# Substitutions in a minibinder against glucosamine 6-phosphate N-acetyltransferase

The target was glucosamine 6-phosphate N-acetyltransferase from Mucorineae.

Target sequence: MPTYNNIRILHATTPKDFEKCLEVRQEVFINEQKHSVAIERDGLDDICQHWVAVCDKVNEDGTIDADYPIGNVRLMPKPDGVAKLGRLGVLSSARGLYVGQMLVKAFIEYCKKNEYTTIVLHAQNDKRGFYERAGFKVEEGDDEIFMESHTPHVRMWMRNL

Starting binder sequence: MPSMEELVDRLFDKVYEEFGSPGYRRIYEAMRRAIENRRERYERRGTFTEEDYEELRFIWNDI

Modelled complex:
């Protein structure tokens, strides 16, 4: 197994960093989860904010891949101070290293600094515990389970940022 | 089952309801373009499958 050193979160504001986001999304959502390209690349990336988790990957032969992308999250702006968190993904080889938590923290900090008051997301139903630990909640009266990409989801919220 | 045209019309209505205010023009135009590009692809192909329906549902849930 490779070693992932110096994990850090970049706000992907350059084309090069955005391409790293797409590398993670390709592996996690298309290759691993088998989502269609048309659903994954929805045409909205240009109006969104993006973050990529990068590291120094130490290969088995001792070589190092610098700025190696291992995680990603996307913010889609919505009306009334709402940010939609989506595309949260971490390479399977990098799971268990708190990368998802670091990405969500960077997302929340950006929202607070940029006058968002509310975050919404669509959680896979079996992953809601991760988001609950981060401070998101399923709200009473908005707890319907719905299908998205053939997987059950529930809406979760973080309010009063 | 609603037709492709009915689903697309519903999507345009929803986009207008959510993003039609003057302060959201860039988002509004991006959402409309995303829907329109898909409609054009379905029309050119001449078919509308369950996977196409799921694609439009995904956009619906994003709005």
């Amino acid at each position: 197994m490779p070693t992932y050193n110096n994990i850090r979160i970049l706000h992907a504001t350059t084309p090069k960093d955005f391409e790293k986001c797409l590398e993670v999304r390709q592996e996690v959502f298309i290759n691993e989860q088998k989502h269609s390209v048309a659903i994954e690349r929805d045409g909205l990336d240009d109006i969104c904010q993006h973050w990529v988790a990068v590291c120094d990957k130490v290969n088995e032969d001792g070589t190092i891949d610098a700025d190696y992308p291992i995680g990603n999250v996307r913010l889609m702006p919505k009306p009334d101070g709402v940010a939609k968190l989506g595309r949260l993904g971490v390479l399977s080889s990098a799971r268990g290293l708190y990368v998802g938590q670091m990405l969500v923290k960077a997302f929340i900090e950006y929202c607070k600094k940029n006058e968002y008051t509310t975050i919404v997301l669509h959680a896979q139903n079996d992953k809601r515990g991760f988001y609950e630990r981060a401070g998101f909640k399923v709200e009473e009266g908005d707890d319907e389970i719905f299908m998205e990409s053939h997987t059950p989801h529930v809406r979760m919220w973080m309010r009063n940022l | 089952m609603p037709s492709m045209e009915e689903l697309v019309d519903r999507l345009f209505d929803k986009v207008y309801e959510e993003f039609g205010s003057p302060g959201y023009r860039r988002i509004y135009e991006a959402m409309r373009r995303a829907i329109e590009n898909r409609r054009e692809r379905y029309e050119r192909r001449g078919t509308f499958t369950e996977e196409d329906y799921e694609e439009l549902r995904f956009i619906w849930n994003d709005i």

All structures, and the direction of every change in binding, were computed predictions that no measurement confirmed.

## Design 1: Met31→Phe

Met31, on the binder's second helix, lay against Leu44 of the target and was replaced by phenylalanine. The substitution was predicted to be tolerated, with no clear gain, and the starting design stayed in place. The ring reached target Met76 as well as Leu44, a reasonable match for a nonpolar side chain, but binder Asp62 lost its backbone hydrogen bond to target Lys78. The gain and the loss may have offset each other.

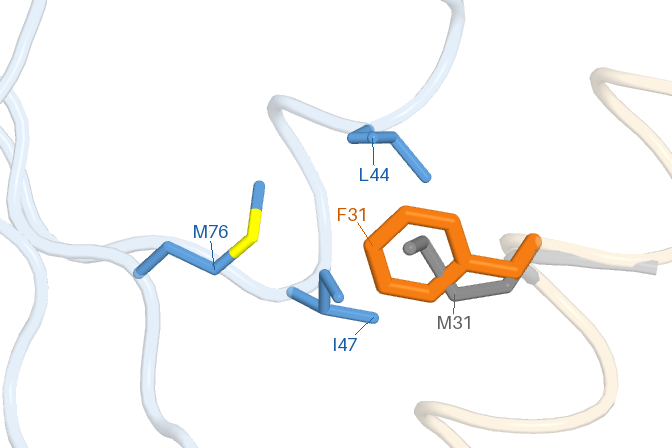
Met31→Phe beside target Leu44, Ile47 and Met76, with the old side chain in gray, the new one in orange and the target's residues in blue. Throughout, dashed lines are the polar contacts of just the one model drawn; only those that persist from model to model count as bonds in the text.

## Design 2: Arg38→His

Further along the same helix, binder Arg38 hydrogen-bonded to the target backbone at Ala38 and Asp42. With histidine there, the design was a far poorer predicted binder than the start. His38 found no lasting partner on the target, and the backbone bond from binder Asp62 to target Lys78 also disappeared. Arginine carries hydrogen-bond donors at the end of a long side chain, which suits exposed backbone carbonyls, and histidine was probably too short to span the gap.

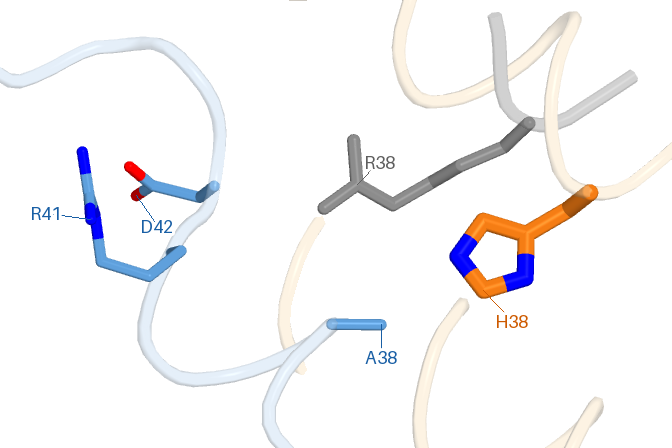
Arg38→His in the binder, shown with target Ala38, Arg41 and Asp42.

## Design 3: Arg57→Leu

On the binder's third helix, leucine replaced Arg57, which had hydrogen-bonded to the backbone of target Met147. This design scored below the starting one. Leu57 made no persistent contact with the target. A hydrocarbon side chain cannot donate a hydrogen bond, so the likely cost was a polar contact given up with no packing in return.

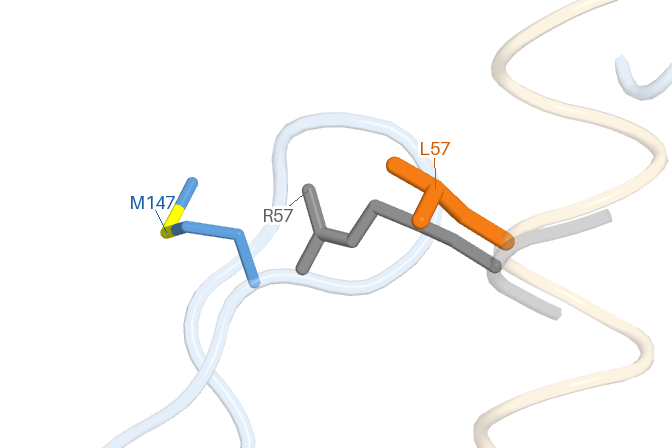
Arg57→Leu next to target Met147.

## Design 4: Ile63→Asp

The binder's C-terminal residue, Ile63, made a backbone hydrogen bond to target Lys78. Changing it to aspartate was predicted to be damaging. Asp63 formed a salt bridge with target Arg155 instead, and binder Glu18 paired with target Lys78. Meanwhile binder Asp62 lost its own backbone bond to that lysine, and binder Glu55 and Phe58 came away from target Ile39 and Arg87, respectively. Such scattered changes suggested that the binder had shifted, and that the new charge pairs did not repay what the shift disturbed.

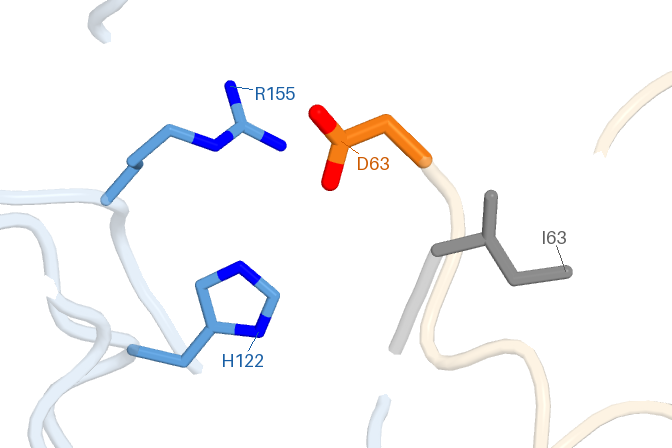
Ile63→Asp with target His122 and Arg155, the old binder superimposed on the new pose.

## Design 5: Glu55→Ala

Glu55, on the binder's third helix, rested against target Ala38 and Ile39. Cutting it back to alanine gave a poorer predicted binder than the start. Ala55 only grazed those residues, while binder Glu54 settled against target Ile39 and binder Glu51 packed and hydrogen-bonded with target Ser36. Binder Arg38 lost its bond to the backbone of target Asp42, and binder Phe58 left target Arg87. Although glutamate is charged, its methylene groups can cover a nonpolar patch, and alanine probably offered too little of that surface.

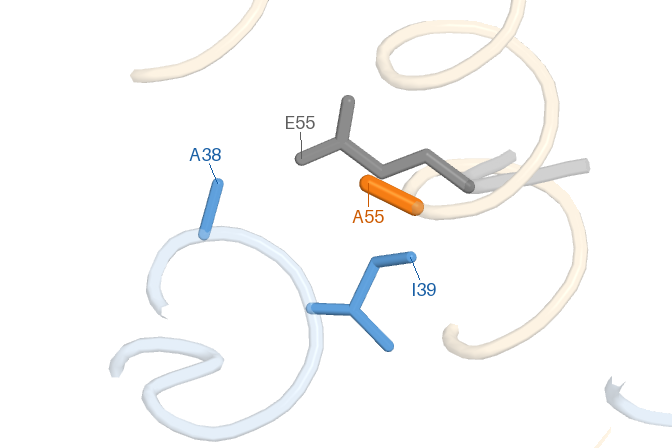
Glu55→Ala facing target Ala38 and Ile39.

## Design 6: Ala30→Tyr and Met31→Trp

Two neighbors on the binder's second helix changed together: Ala30, which touched target Ile47, became tyrosine, and Met31, which touched target Leu44, became tryptophan. The pair scored far below the starting design. The binder could not be placed reliably on the target, so there were no new contacts to interpret. Adjacent bulky rings may have overfilled a closely fitted surface, but neither substitution could be blamed individually.

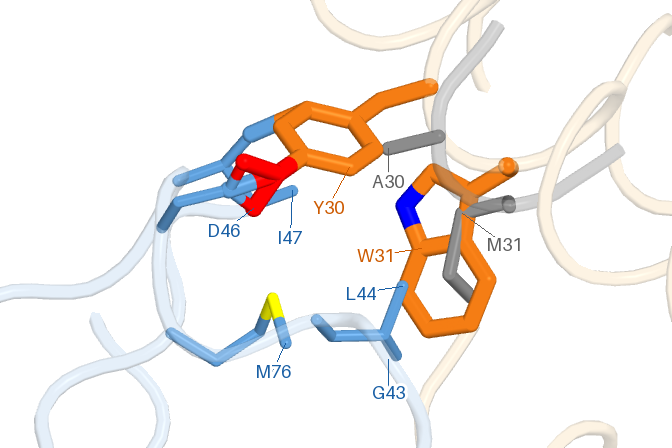
Ala30→Tyr and Met31→Trp with target Gly43, Leu44, Asp46, Ile47 and Met76.

## Design 7: Glu55→Asn and Phe58→Trp

On the binder's third helix, asparagine replaced Glu55 and tryptophan replaced Phe58. The glutamate had lain on target Ala38 and Ile39, and the phenylalanine on target Ile39, Arg87 and Glu148. The combination was predicted to be severely damaging. Asn55 kept the glutamate's partners, Trp58 kept all but Arg87, and binder Glu51 gained a hydrogen bond to target Ser36. These modest differences did not explain so large a drop. An awkward fit of the larger ring was possible, as was a cost from shortening and neutralizing residue 55.

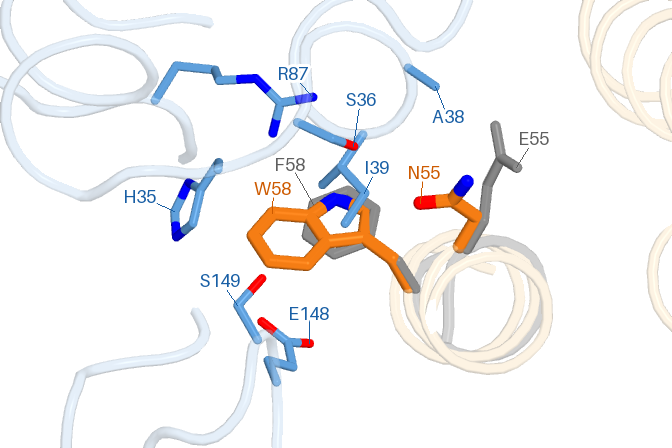
Phe58→Trp and Glu55→Asn among target His35, Ser36, Ala38, Ile39, Arg87, Glu148 and Ser149.

## Design 8: Glu55→Asp

This substitution kept the charge of binder Glu55 while removing a methylene from the side chain that met target Ala38 and Ile39. The result was a poorer predicted binder than the start, which remained the best design so far. Asp55 still lay on target Ile39 but no longer on Ala38. Taken with the alanine result, this suggested that glutamate's length mattered and that a negative charge alone was not enough.

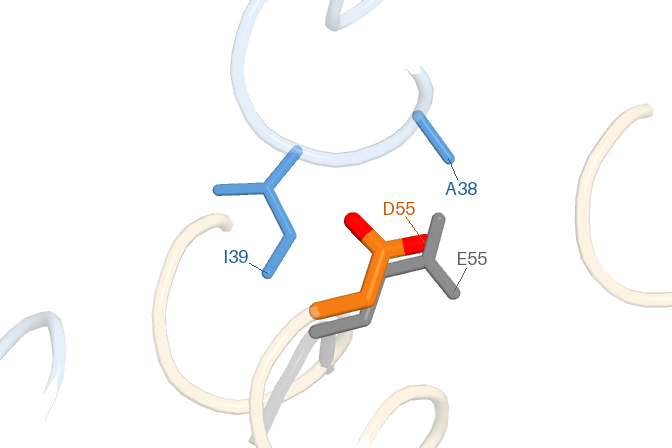
Glu55→Asp alongside target Ala38 and Ile39.

## Design 9: Gly23→Glu and Phe58→Ala

Gly23, in the loop between the binder's first two helices, had no stable contact with the target and became glutamate. At the same time binder Phe58, which lay against target Ile39, Arg87 and Glu148, became alanine. This design scored above the start and became the best design so far, carrying both substitutions forward.

Glu23 did not engage the target either, and Ala58 only brushed target Ile39, so added contacts did not account for the gain. A ring may have been poorly suited to the partly charged surface around target Arg87 and Glu148, which would also fit the tryptophan design. Alternatively, Glu23 may have helped through the loop's conformation or the binder's overall charge. Neither substitution was tested alone.

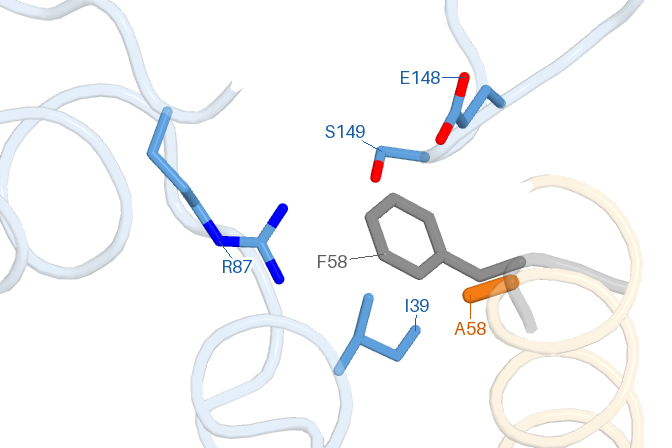
Phe58→Ala with target Ile39, Arg87, Glu148 and Ser149.

## Design 10: Glu18→Thr

Glu18, on the binder's first helix, made only glancing contact with target Pro79. Threonine in its place was predicted to be advantageous relative to design 9, and this became the best design so far. Thr18 sat properly against the proline. Its short, branched side chain has a methyl group close to the backbone, which plausibly suited the nonpolar proline ring better than a flexible, charged glutamate did.

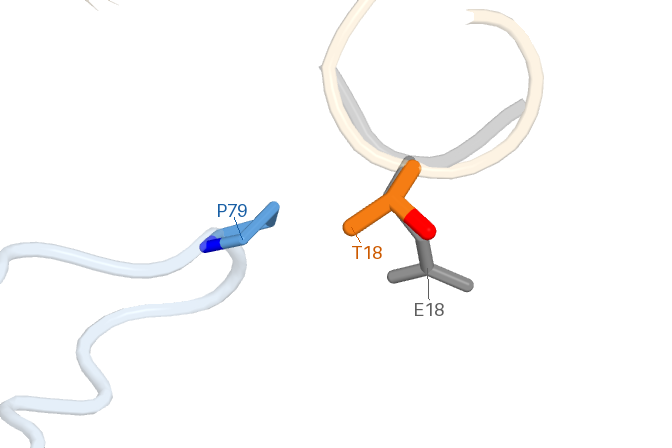
Glu18→Thr beside target Pro79.

## Design 11: Arg38→His in the Thr18 background

In design 10, binder Arg38 hydrogen-bonded to the backbone of target Ala38 and leaned on target Asp42. Exchanging it for histidine gave a design that scored far below that parent. His38 again held no stable contact, and binder Glu55 lost its packing against target Ala38. The arginine therefore seemed to help seat a neighboring part of the interface in addition to making its own contacts.

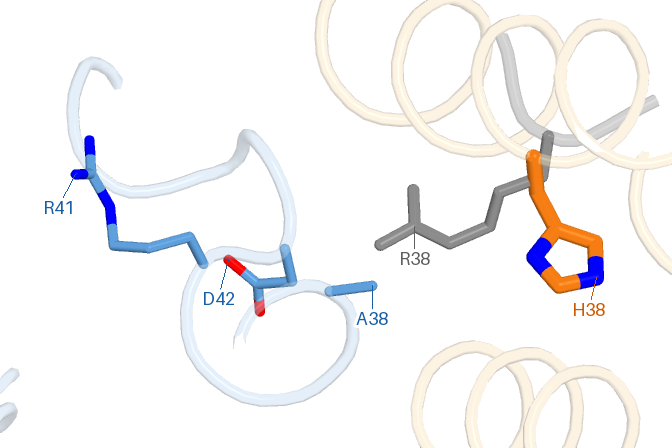
The binder's Arg38→His substitution near target Ala38, Arg41 and Asp42.

## Design 12: Met31→Phe in the Thr18 background

Binder Met31, which in design 10 touched both Leu44 and Met76 of the target, was changed to phenylalanine. The design was a better predicted binder and took over as the best design so far. Phe31 kept the same partners. Elsewhere, binder Asp62 gained a salt bridge with target Arg74, and binder Tyr24 lost its hydrogen bond to the backbone of target Asp80.

The rigid ring may have filled the nonpolar patch more snugly, or the benefit may have come through the new salt bridge. The same substitution had made little difference in design 1, so its value apparently depended on the rest of the binder.

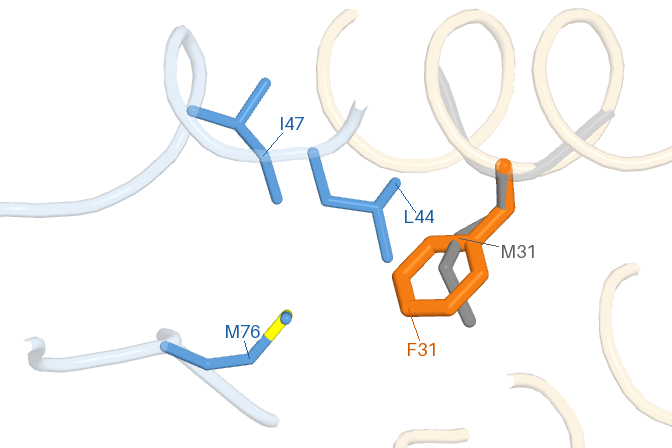
Met31→Phe shown with Leu44, Ile47 and Met76 of the target.

## Design 13: Arg38→His in the Phe31 background

With Phe31 in place, binder Arg38 bonded to the backbone of target Ala38 and Asp42 and also packed against the latter. Histidine was predicted to be severely damaging here too. His38 just skimmed target Ala38. Binder Asp62 lost its salt bridge with target Arg74 and came close to the like charge of target Glu148, while binder Glu51 gained a hydrogen bond to target Ser36. A large loss in three backgrounds argued that histidine could not supply arginine's reach and hydrogen bonding.

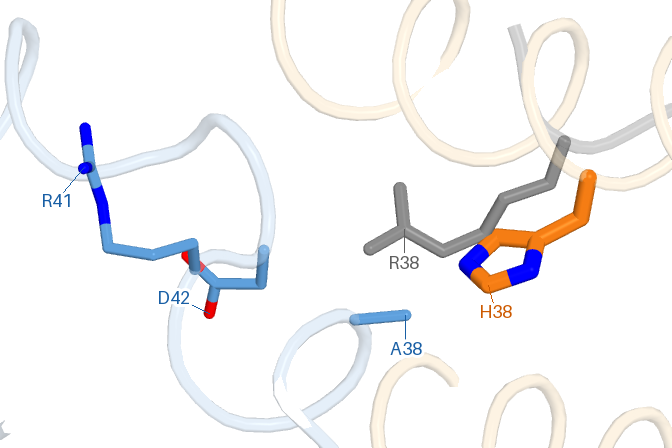
Arg38→His on the binder, with Ala38, Arg41 and Asp42 of the target.

## Design 14: Phe12→Leu

Phe12, on the binder's first helix, had no lasting contact with the target and was replaced by leucine. The design scored about level with design 12, and the substitution was not kept. Leu12 also stayed clear of the target. Presumably one hydrophobic residue could stand in for the other within the binder's own fold.

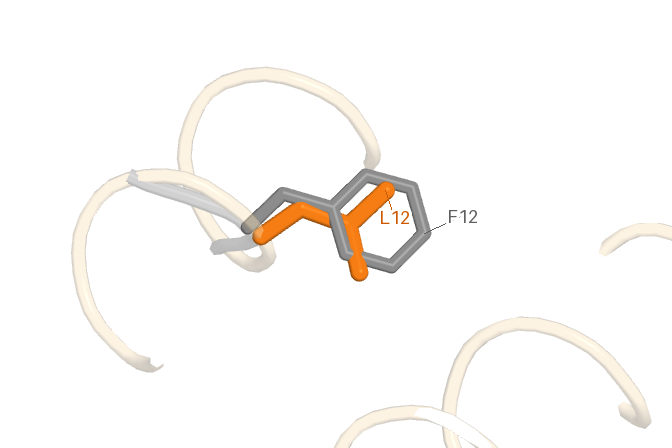
Phe12→Leu, with no target residue near enough to be drawn.

## Design 15: Glu54→Asp

Glu54, on the binder's third helix, rested on target His150. Shortening it to aspartate was predicted to be tolerated, leaving design 12 as the best design so far. Asp54 hydrogen-bonded to the histidine instead of packing against it, and binder Tyr24 regained its bond to the backbone of target Asp80. This looked like an even exchange, perhaps because hydrogen bonds near the surface must compete with water.

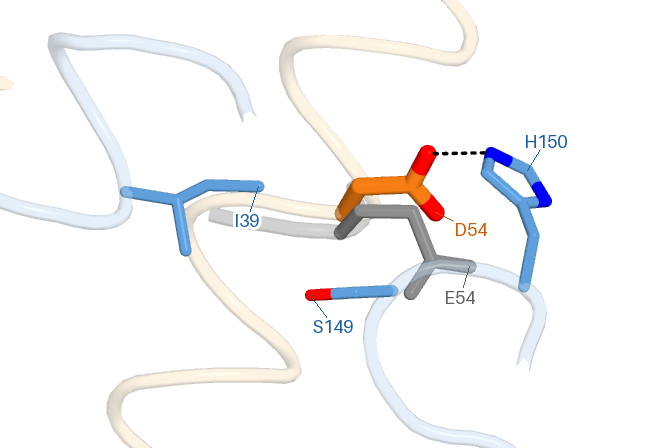
Glu54→Asp near target Ile39, Ser149 and His150.

## Design 16: Asn37→Thr

Threonine replaced binder Asn37, which sat next to Arg38 on the second helix but did not engage the target. Predicted binding was essentially unchanged from design 12, so asparagine stayed. Thr37 found no partner either, probably because this position faced away from the target. The bond from binder Tyr24 to the backbone of target Asp80 reappeared, again without evident benefit.

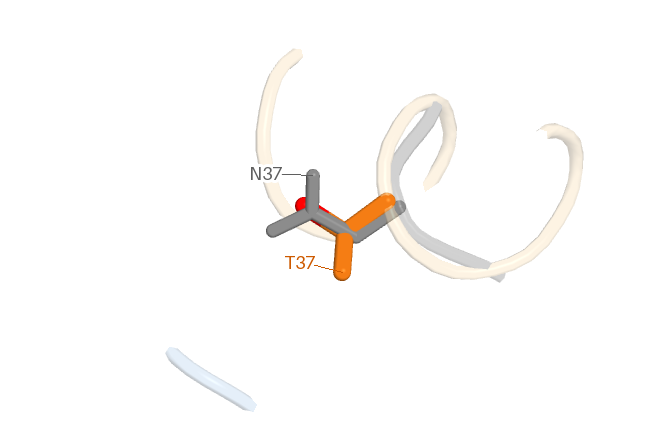
Asn37→Thr, with no target residue within drawing distance.

## Design 17: Ala34→Ile

Ala34, between Phe31 and Arg38 on the binder's second helix, lightly touched target Asp42 and Leu44. Enlarging it to isoleucine produced a poorer predicted binder than design 12. Ile34 did pack against target Gly43 and Leu44, but binder Arg38 stopped packing on target Asp42, and binder Asp62 lost its salt bridge with target Arg74. The branched side chain may have acted as a wedge, gaining local contact at the expense of more useful interactions.

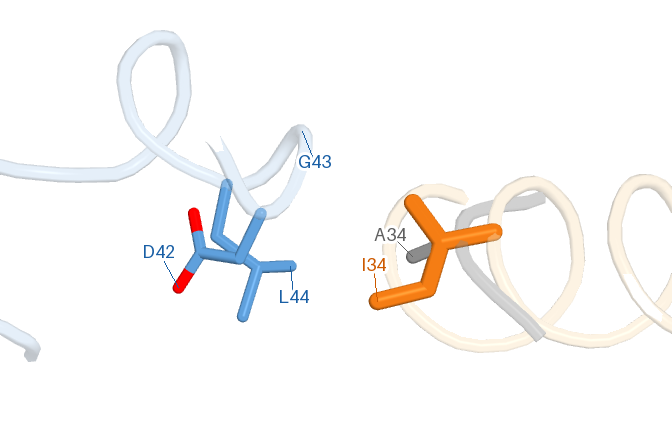
Ala34→Ile opposite target Asp42, Gly43 and Leu44.

## Design 18: Arg57→Tyr

In design 12, binder Arg57 made only marginal contact with target Met147. With tyrosine there, the design scored about the same and was not carried forward. Tyr57 had no stable target contact, although binder Glu54 gained a hydrogen bond to target His150, and binder Asn61 bonded to and packed against target Glu148. The contrast with leucine in design 3 may have reflected the background: there the arginine had a backbone hydrogen bond to lose, whereas here it was already contributing little.

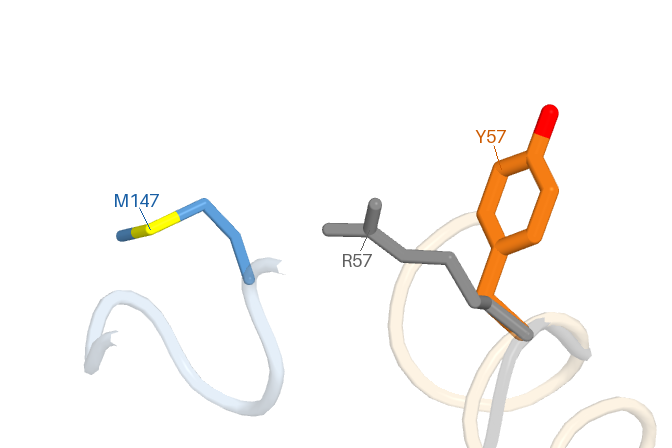
Arg57→Tyr beside target Met147.

## The final design: Glu18→Thr, Gly23→Glu, Met31→Phe and Phe58→Ala

Design 12 was the best overall. It was a far better predicted binder than the start, and its interface was modelled with confidence.

Final binder sequence: MPSMEELVDRLFDKVYETFGSPEYRRIYEAFRRAIENRRERYERRGTFTEEDYEELRAIWNDI

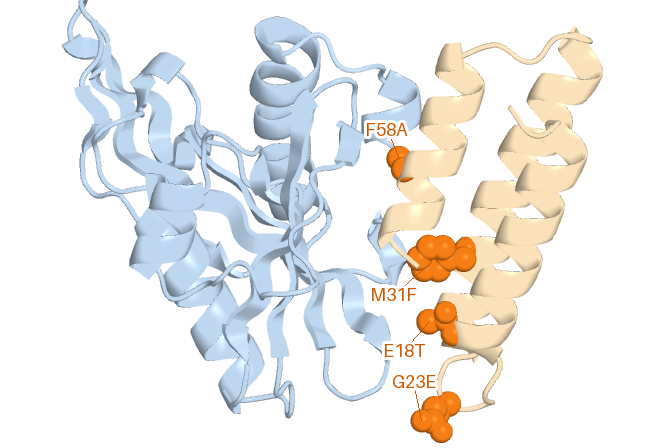
The whole final complex, with the target in pale blue, the binder in pale orange and the side chains that differ from the start as orange spheres.

## What the predictions favored against this target

The clearest preference was for arginine at binder position 38, reaching the target backbone at Ala38 and Asp42, although histidine was the only alternative tried. Beside it, the predictions favored closely fitted nonpolar packing, with binder Phe31 on target Leu44 and Met76, and binder Thr18 on target Pro79. Binder Phe19 and Tyr24 also covered that proline, while binder Arg26, Ile27 and Ala30 covered target Ile47, but none of these was varied alone.

On the binder's third helix, position 55 did best with a full-length glutamate across target Ala38 and Ile39. Alanine at binder position 58 was favored in company with Glu23, and either acidic residue served at position 54 beside target His150. At the C terminus, binder Asn61, Asp62 and Ile63 made backbone hydrogen bonds to target Lys84 or Lys78, and the Asp62 side chain paired with target Arg74 and Lys84 despite the nearby negative charge of target Asp42.

In the binder, the predictions disfavored shortening residue 38 or 55, isoleucine at 34, aspartate at 63, and leucine at 57 where the arginine had a hydrogen bond. Tyr30 with Trp31, and Asn55 with Trp58, were combinations to avoid. Conservative substitutions away from the interface changed little. Overall, the predictions favored side chains that fitted the existing pose, and new contacts did not help when they displaced those of binder Arg38 or the C terminus.